Student: The target is a PAS domain-containing protein from Thalassobaculum, possibly one domain of it. The binder is a 73-residue minibinder.
Target sequence: MKIFRRPDTPLPVGVAERREERLGKRPSVRLETSDRDLSPLAAALLAYWQSSRRDGGVPDRGAFDPLHLTRWLGYLSVYEYEPDRDDFRNRLEGTYVGNLTGENWTGRRASEVDARFGSSFLADLRQVRDRREPTAHLIKVFQKDFSVTERVLLPVSTRPGGDADQVFVAIFSNGVRPAQKA
Starting design: DLVAELAKAEDQDAAFKELLRQQLAYAEEKKAETGLSADEIFDEIFDKYGGRLPAKYRHKFMAGLAEFVMDNQ

Modelled complex:
Amino acid sequence: MKIFRRPDTPLPVGVAERREERLGKRPSVRLETSDRDLSPLAAALLAYWQSSRRDGGVPDRGAFDPLHLTRWLGYLSVYEYEPDRDDFRNRLEGTYVGNLTGENWTGRRASEVDARFGSSFLADLRQVRDRREPTAHLIKVFQKDFSVTERVLLPVSTRPGGDADQVFVAIFSNGVRPAQKA
Amino acid sequence: DLVAELAKAEDQDAAFKELLRQQLAYAEEKKAETGLSADEIFDEIFDKYGGRLPAKYRHKFMAGLAEFVMDNQ
Repeated sequence: MKIFRRPDTPLPVGVAERREERLGKRPSVRLETSDRDLSPLAAALLAYWQSSRRDGGVPDRGAFDPLHLTRWLGYLSVYEYEPDRDDFRNRLEGTYVGNLTGENWTGRRASEVDARFGSSFLADLRQVRDRREPTAHLIKVFQKDFSVTERVLLPVSTRPGGDADQVFVAIFSNGVRPAQKA
Repeated sequence: DLVAELAKAEDQDAAFKELLRQQLAYAEEKKAETGLSADEIFDEIFDKYGGRLPAKYRHKFMAGLAEFVMDNQ
């Protein structure tokens, strides 16, 4: 594949959120848990997370292996908590995410995303780790066609019963949705 | 031929899941037998199937194998 001379593709996780916030009108639209506000893929992923959690904690990493996640493969990135830094390192970037951005952030940190784009991604990752609850955001970008970007953060643990030391980040950024009906 | 079977399957998602399961099992066995790196095993599997899969399943296949690499350094 030829190397792009100028990146003009969508930016990494968190950038669409920052762009909307910078414009000031609708910095982000917080998703409720209502099915009406979520795409079927996002809603199903949240439901799967809920069904796989144990004893009010977060799911074990084994519940998030590729064979359990085939519906969502490609949309998922994995960020791993680094206690010494209080930061998260990108361990795996989703194949659709890399295609959207034209970049590969594997090995980079959430603080680097925030530094480059002025976003709040690290804070959002810390929140779901600390609260042991997923979050979902519905963000409108490229306003004329009601392009919808959904970002779902799903805390998991690599140690049974342990702290959330990974966060799965799902991006459902399908700008081909038809115009919304009244 | 698993790719040909996927193209003809009534339930392509189920056929894809079986292909992925078989290749992840192969990857674990190959790692144990040969001492090859997870990256080398990924490349072998993807070279065999990647270009033949429909785009939808090729992306999913790559992502699933990438989890194997992440978990196995």
What kind of protein is this, and where does the binder sit?

Tutor: PAS domains are common sensory and signalling modules. The modelled site joins a loop around the target's Pro66 and Leu67, the short helix that follows (Thr70, Arg71), Leu73 just beyond it, strand residues Val78, Arg91 and Leu92, and Thr95 and Tyr96 on another helix. Arg61 adds positive charge at one edge. The binder covers this with two helices. From helix 2, Lys17, Leu20, Arg21 and Leu24 meet Leu67. Helix 4 runs across the rest, from His59 near Tyr96 to Asp71 near Arg61.

Student: How far can we trust the structures and outcomes?

Tutor: Both are computed; nothing here was measured in a laboratory, so every binding effect is a prediction. Each swap is judged against the best design so far, which I'll call the reference. At first, that is the starting design.

Student: Trial 1 is A63D. The binder's Ala63, on helix 4, rests against the target's Leu73. Is this variant worth synthesizing for tighter binding?

Tutor: Likely yes: it is predicted to bind better, and it becomes the reference. Asp63 hydrogen-bonds to the target's Thr95 and to the backbone of Gly74 and Thr95, and it also sits against Gly94. Probably a polar side chain can use exposed backbone here that alanine cannot. His59 loses its own backbone hydrogen bond to Thr95, evidently a tolerable cost.

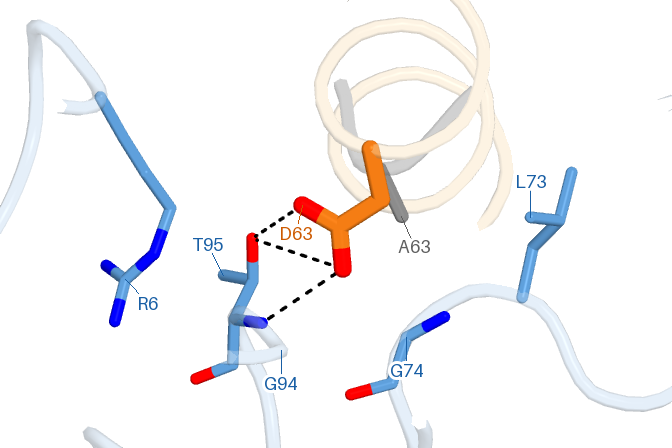
Close-up of A63D beside the target's Leu73, Gly74, Gly94 and Thr95, with the old side chain gray, the new one orange and target residues blue. Each close-up shows one of several predicted models, with close polar atoms joined by dashes; only those that persist from model to model count as bonds in the text.

Student: Trial 2 is D71Y. Asp71, near the end of helix 4, forms a salt bridge with the target's Arg61. True or false: this changes predicted binding very little?

Tutor: False; binding is predicted to deteriorate, so the reference stays. Tyr71 still reaches Arg61, through a hydrogen bond and packing, but it has no negative charge to pair with the arginine. That lost charge pairing is the likeliest reason, though Leu24 also leaves the target's Pro66 and Met70 loses its backbone hydrogen bond to Arg91.

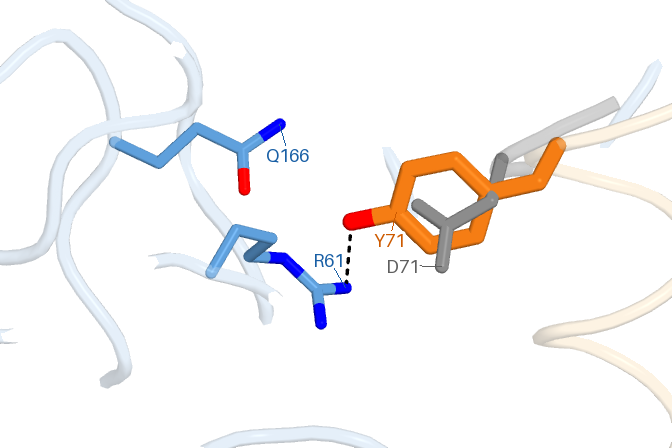
Close-up of D71Y beside the target's Arg61 and Gln166.

Student: Trial 3 is H59S. In the current reference, His59 on helix 4 packs against the target's Thr95 and Tyr96. Does the variant retain, exceed or fall short of the reference's predicted binding?

Tutor: It retains it, with no meaningful change expected, so the swap isn't carried forward. Ser59 touches the same two residues. The histidine ring apparently adds little that a small side chain doesn't supply.

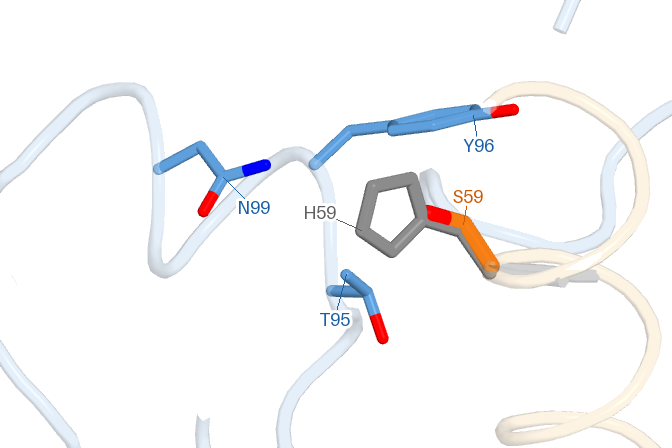
Close-up of H59S beside the target's Thr95, Tyr96 and Asn99.

Student: Trial 4 is E67F. Glu67, on helix 4, has a salt bridge with the target's Arg61 and also lies against Pro66 and Leu92. True or false: the swap would favor binding?

Tutor: True, as a prediction; E67F joins A63D in the reference. Phe67 gives up the salt bridge but packs on Arg61, Pro66, Leu73, Val78, Leu92 and Phe168 of the target. Its large aromatic side chain probably suits this mostly greasy patch better than a charged one.

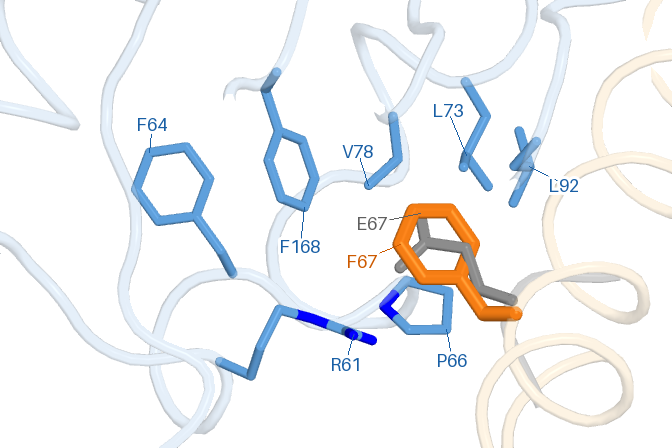
Close-up of E67F beside the target's Arg61, Pro66, Leu73, Val78, Leu92 and Phe168.

Student: Trial 5 is D63N, at a position already changed. Asp63 now has a salt bridge with the target's Arg5, as well as its hydrogen bonds to Thr95 and to the backbone of Gly74 and Thr95. Claim: the variant is a better binder than the reference. Agree or disagree?

Tutor: Disagree; the two are predicted to be about equal, and Asp63 stays. Asn63 loses the Arg5 and Thr95 contacts, but keeps a hydrogen bond to the backbone of Gly74 and gains one to that of Leu76. Hydrogen bonding to the backbone may therefore matter more here than negative charge.

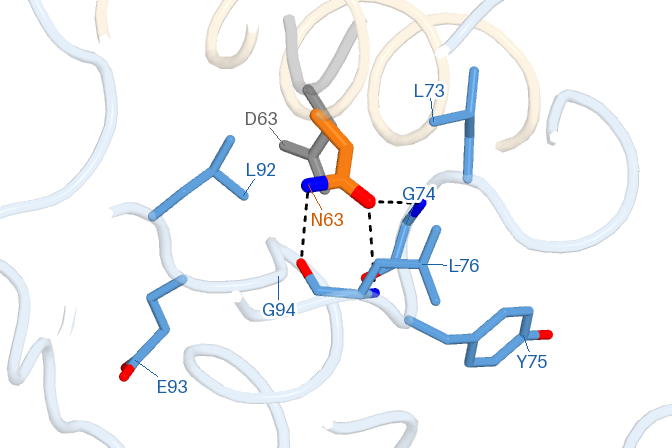
Close-up of D63N beside the target's Leu73, Gly74, Leu76 and Gly94.

Student: Trial 6 is R21K. Arg21, on helix 2, packs against the target's Leu67. Does the variant lose or gain predicted affinity?

Tutor: Neither, so the reference is unchanged. Lys21 also lies against Leu67. Both side chains are long and positively charged, which probably explains why they are interchangeable.

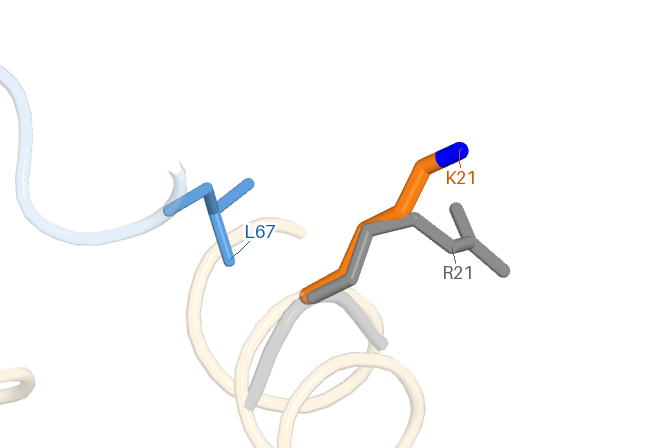
Close-up of R21K beside the target's Leu67.

Student: Trial 7 is A66S. Ala66, on helix 4, sits against the target's Leu92. Is this one worth synthesizing for tighter binding?

Tutor: Probably not; predicted binding looks unchanged, and Ala66 remains. Ser66 keeps the Leu92 contact, while nearby Phe67 loses its contact with Leu73. The new side chain is nearly as small as the old, so little is likely to be disturbed.

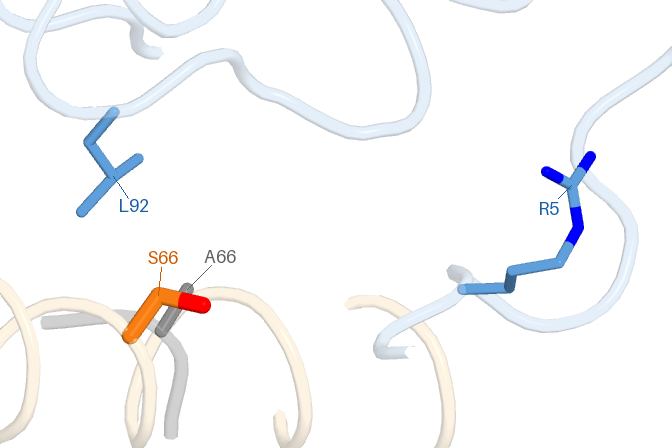
Close-up of A66S beside the target's Arg5 and Leu92.

Student: Trial 8 is F46M. Phe46, on helix 3, has no lasting contact with the target. True or false: the swap changes predicted binding very little?

Tutor: True; the reference stands. Met46 makes no lasting contact either. Phe67 again loses Leu73, without a visible penalty. A position away from the interface has little direct influence on it.

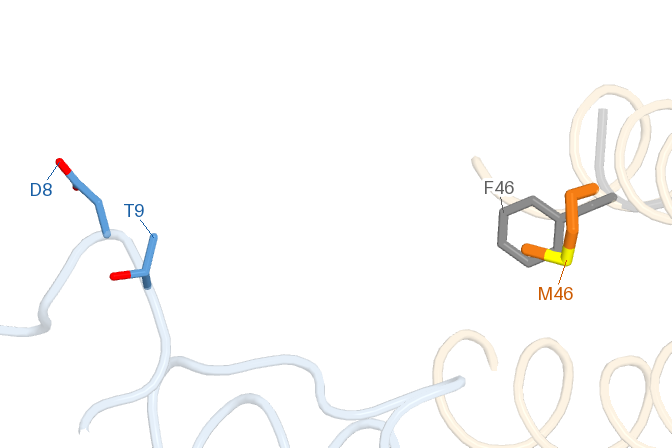
Close-up of F46M beside the target's Asp8 and Thr9.

Student: Trial 9 is M70Q. Met70, on helix 4, packs on the target's Val78, Arg91 and Leu92, and its backbone hydrogen-bonds to Arg91. Does the variant retain, exceed or fall short of the reference's binding?

Tutor: It is predicted to fall short, so Met70 stays. Gln70 gains a hydrogen bond to Arg61 and keeps Val78 and Arg91, including the backbone bond, but loses Leu92. A polar side chain is probably a poorer match for this greasy surface.

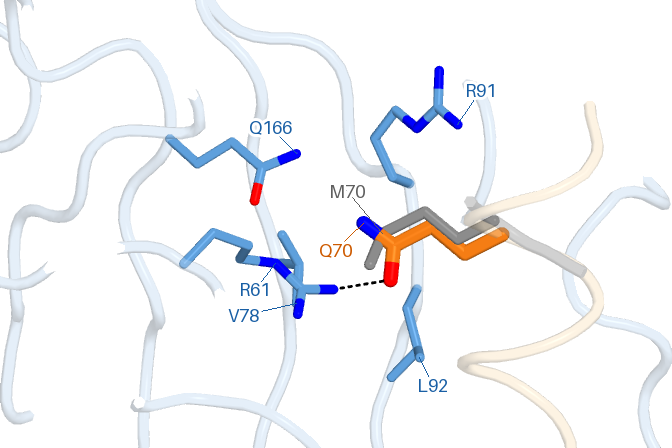
Close-up of M70Q beside the target's Arg61, Val78, Arg91 and Leu92.

Student: Trial 10 is F42D. Phe42, on helix 3, has no lasting target contact in the reference. True or false: the swap would favor binding?

Tutor: False; binding is predicted to be unaffected, and the swap is dropped. Asp42 does form a salt bridge with the target's Arg5. The contacts don't explain why that brings no gain.

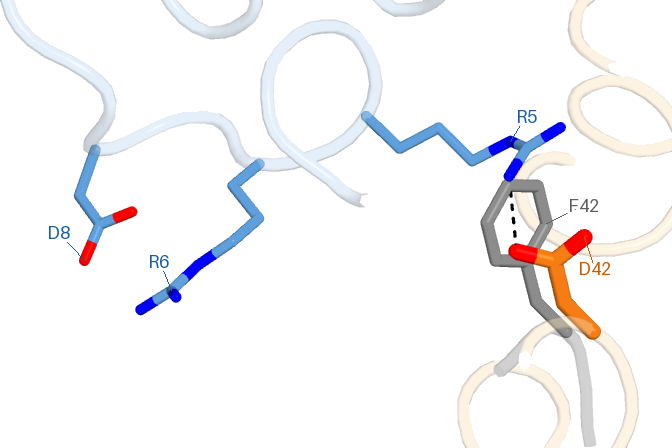
Close-up of F42D beside the target's Arg5, Arg6 and Asp8.

Student: Trial 11 is K56R. Lys56, on helix 4, only grazes the target's Tyr96. Claim: the variant is the better binder. Agree or disagree?

Tutor: Disagree; it is predicted to be about equal, so Lys56 is kept. Arg56 makes the same glancing contact, and the positive charge is unchanged, so there is little reason to expect a difference.

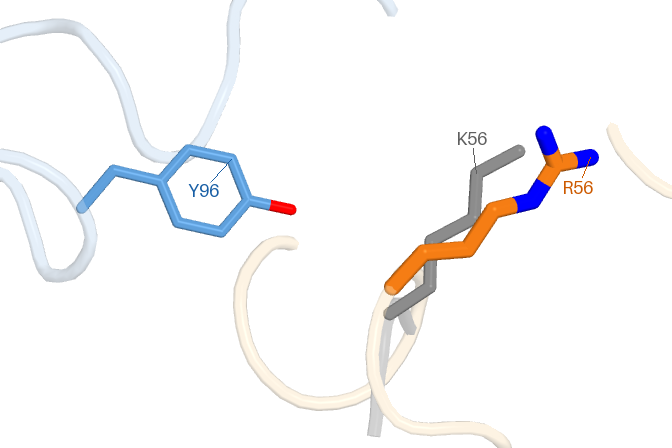
Close-up of K56R beside the target's Tyr96.

Student: Trial 12 is K60Y. Lys60, on helix 4, hydrogen-bonds to the backbone of the target's Thr70, Arg71 and Leu73, and packs on Leu73. Does the swap lose or gain predicted affinity?

Tutor: It loses affinity, so Lys60 stays. Tyr60 packs on Leu73 and Tyr96, but all those backbone hydrogen bonds vanish, and Phe67 loses Leu73 and Val78. The missing hydrogen bonds are a likely cause, though the changes around Phe67 may contribute.

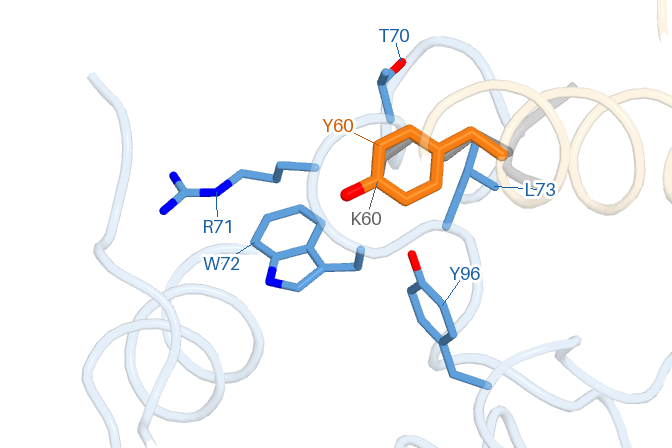
Close-up of K60Y beside the target's Thr70, Arg71, Leu73 and Tyr96.

Student: Trial 13 is H59M, back at the residue resting on the target's Thr95 and Tyr96. Is this variant worth synthesizing for tighter binding?

Tutor: Probably not; predicted binding is about the same, and His59 remains. Met59 keeps both contacts and adds Gly74 and Tyr75. Since serine also matched histidine here, the position seems tolerant of both size and polarity.

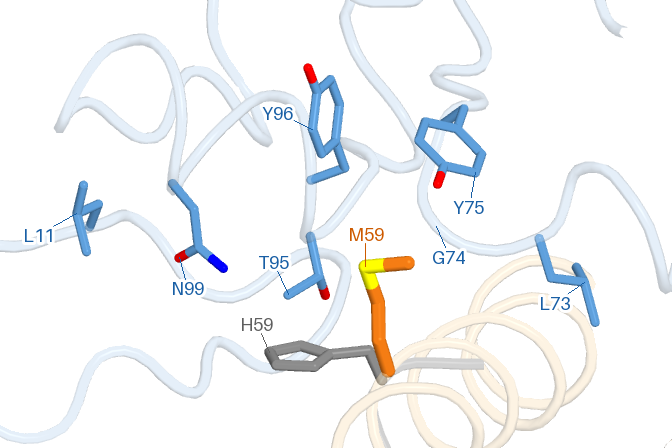
Close-up of H59M beside the target's Gly74, Tyr75, Thr95 and Tyr96.

Student: Trial 14 is D43A. Asp43, on helix 3, has no lasting contact with the target. True or false: predicted binding changes very little?

Tutor: True, and the reference is kept. Ala43 makes no lasting contact either, so the interface has no evident use for the original charge.

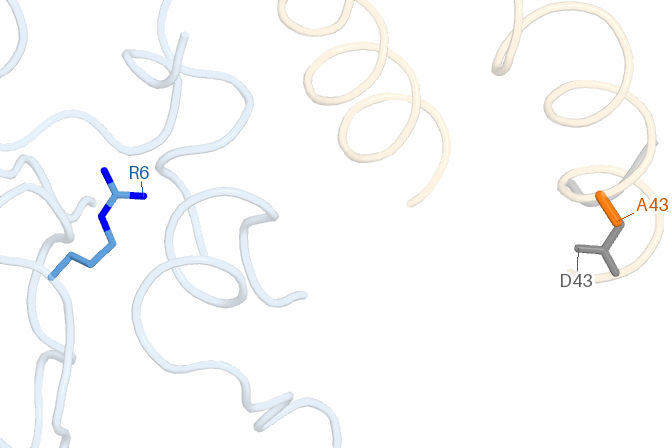
Close-up of D43A beside the target's Arg6.

Student: Trial 15 is D43N, at that same position without a lasting contact. Does it retain, exceed or fall short of the reference's binding?

Tutor: It is predicted to retain it, so Asp43 stays. Asn43 only brushes the target's Met1, probably too slight a contact to matter.

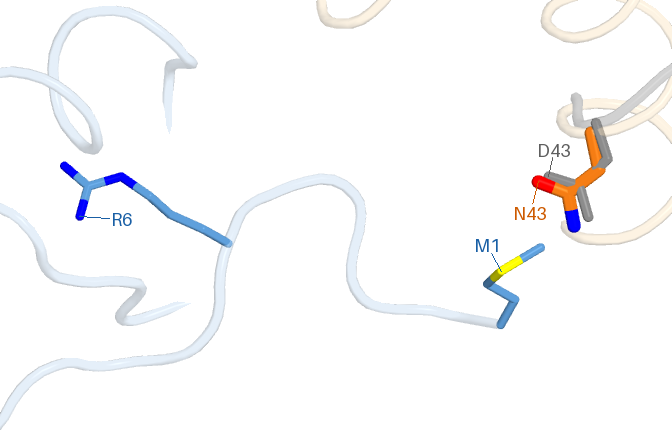
Close-up of D43N beside the target's Met1 and Arg6.

Student: Which design is best overall?

Tutor: The starting design carrying A63D/E67F, which is predicted to bind far better than the start.
Final design: DLVAELAKAEDQDAAFKELLRQQLAYAEEKKAETGLSADEIFDEIFDKYGGRLPAKYRHKFMDGLAFFVMDNQ

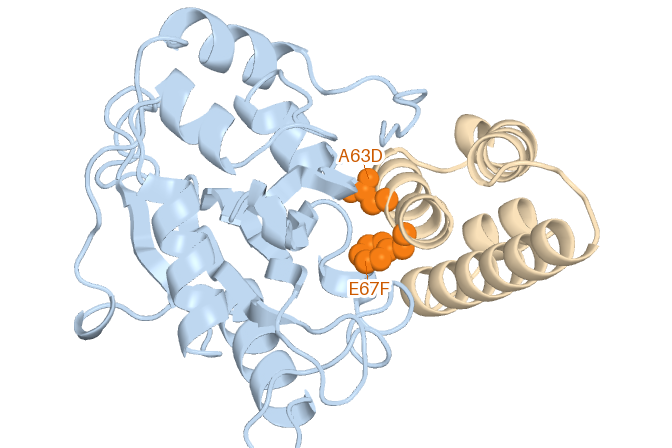
The whole final complex, with the target pale blue, the binder pale orange, and the side chains that differ from the start shown as orange spheres.

Student: So what does this target want from a binder?

Tutor: The predictions favor a helix 4 that matches each part of the site. Position 67 wants a large aromatic side chain against Pro66, Val78, Leu92 and Phe168; there, phenylalanine outranks glutamate despite losing a salt bridge. Position 70 wants a greasy side chain such as methionine, not glutamine. Position 63 wants a polar one that can hydrogen-bond to the target's backbone near Gly74, and aspartate and asparagine serve about equally. Position 60 favors lysine, which reaches the backbone of Thr70, Arg71 and Leu73. Position 71 favors aspartate, facing Arg61.

Student: And the rest?

Tutor: On helix 2, Lys17, Leu20, Arg21 and Leu24 hold the Leu67 side, but only Arg21 was tested, and lysine replaces it without predicted loss. Positions 59 and 66 tolerate the swaps tried, as do 42, 43, 46 and 56, which lie at or beyond the edge of the interface.

Student: What should I avoid?

Tutor: Avoid trading away the lysine at 60 or the aspartate at 71 for tyrosine, or putting a polar side chain at 70. Don't count on a new contact to help by itself, either: the added salt bridge at 42 brought no predicted gain.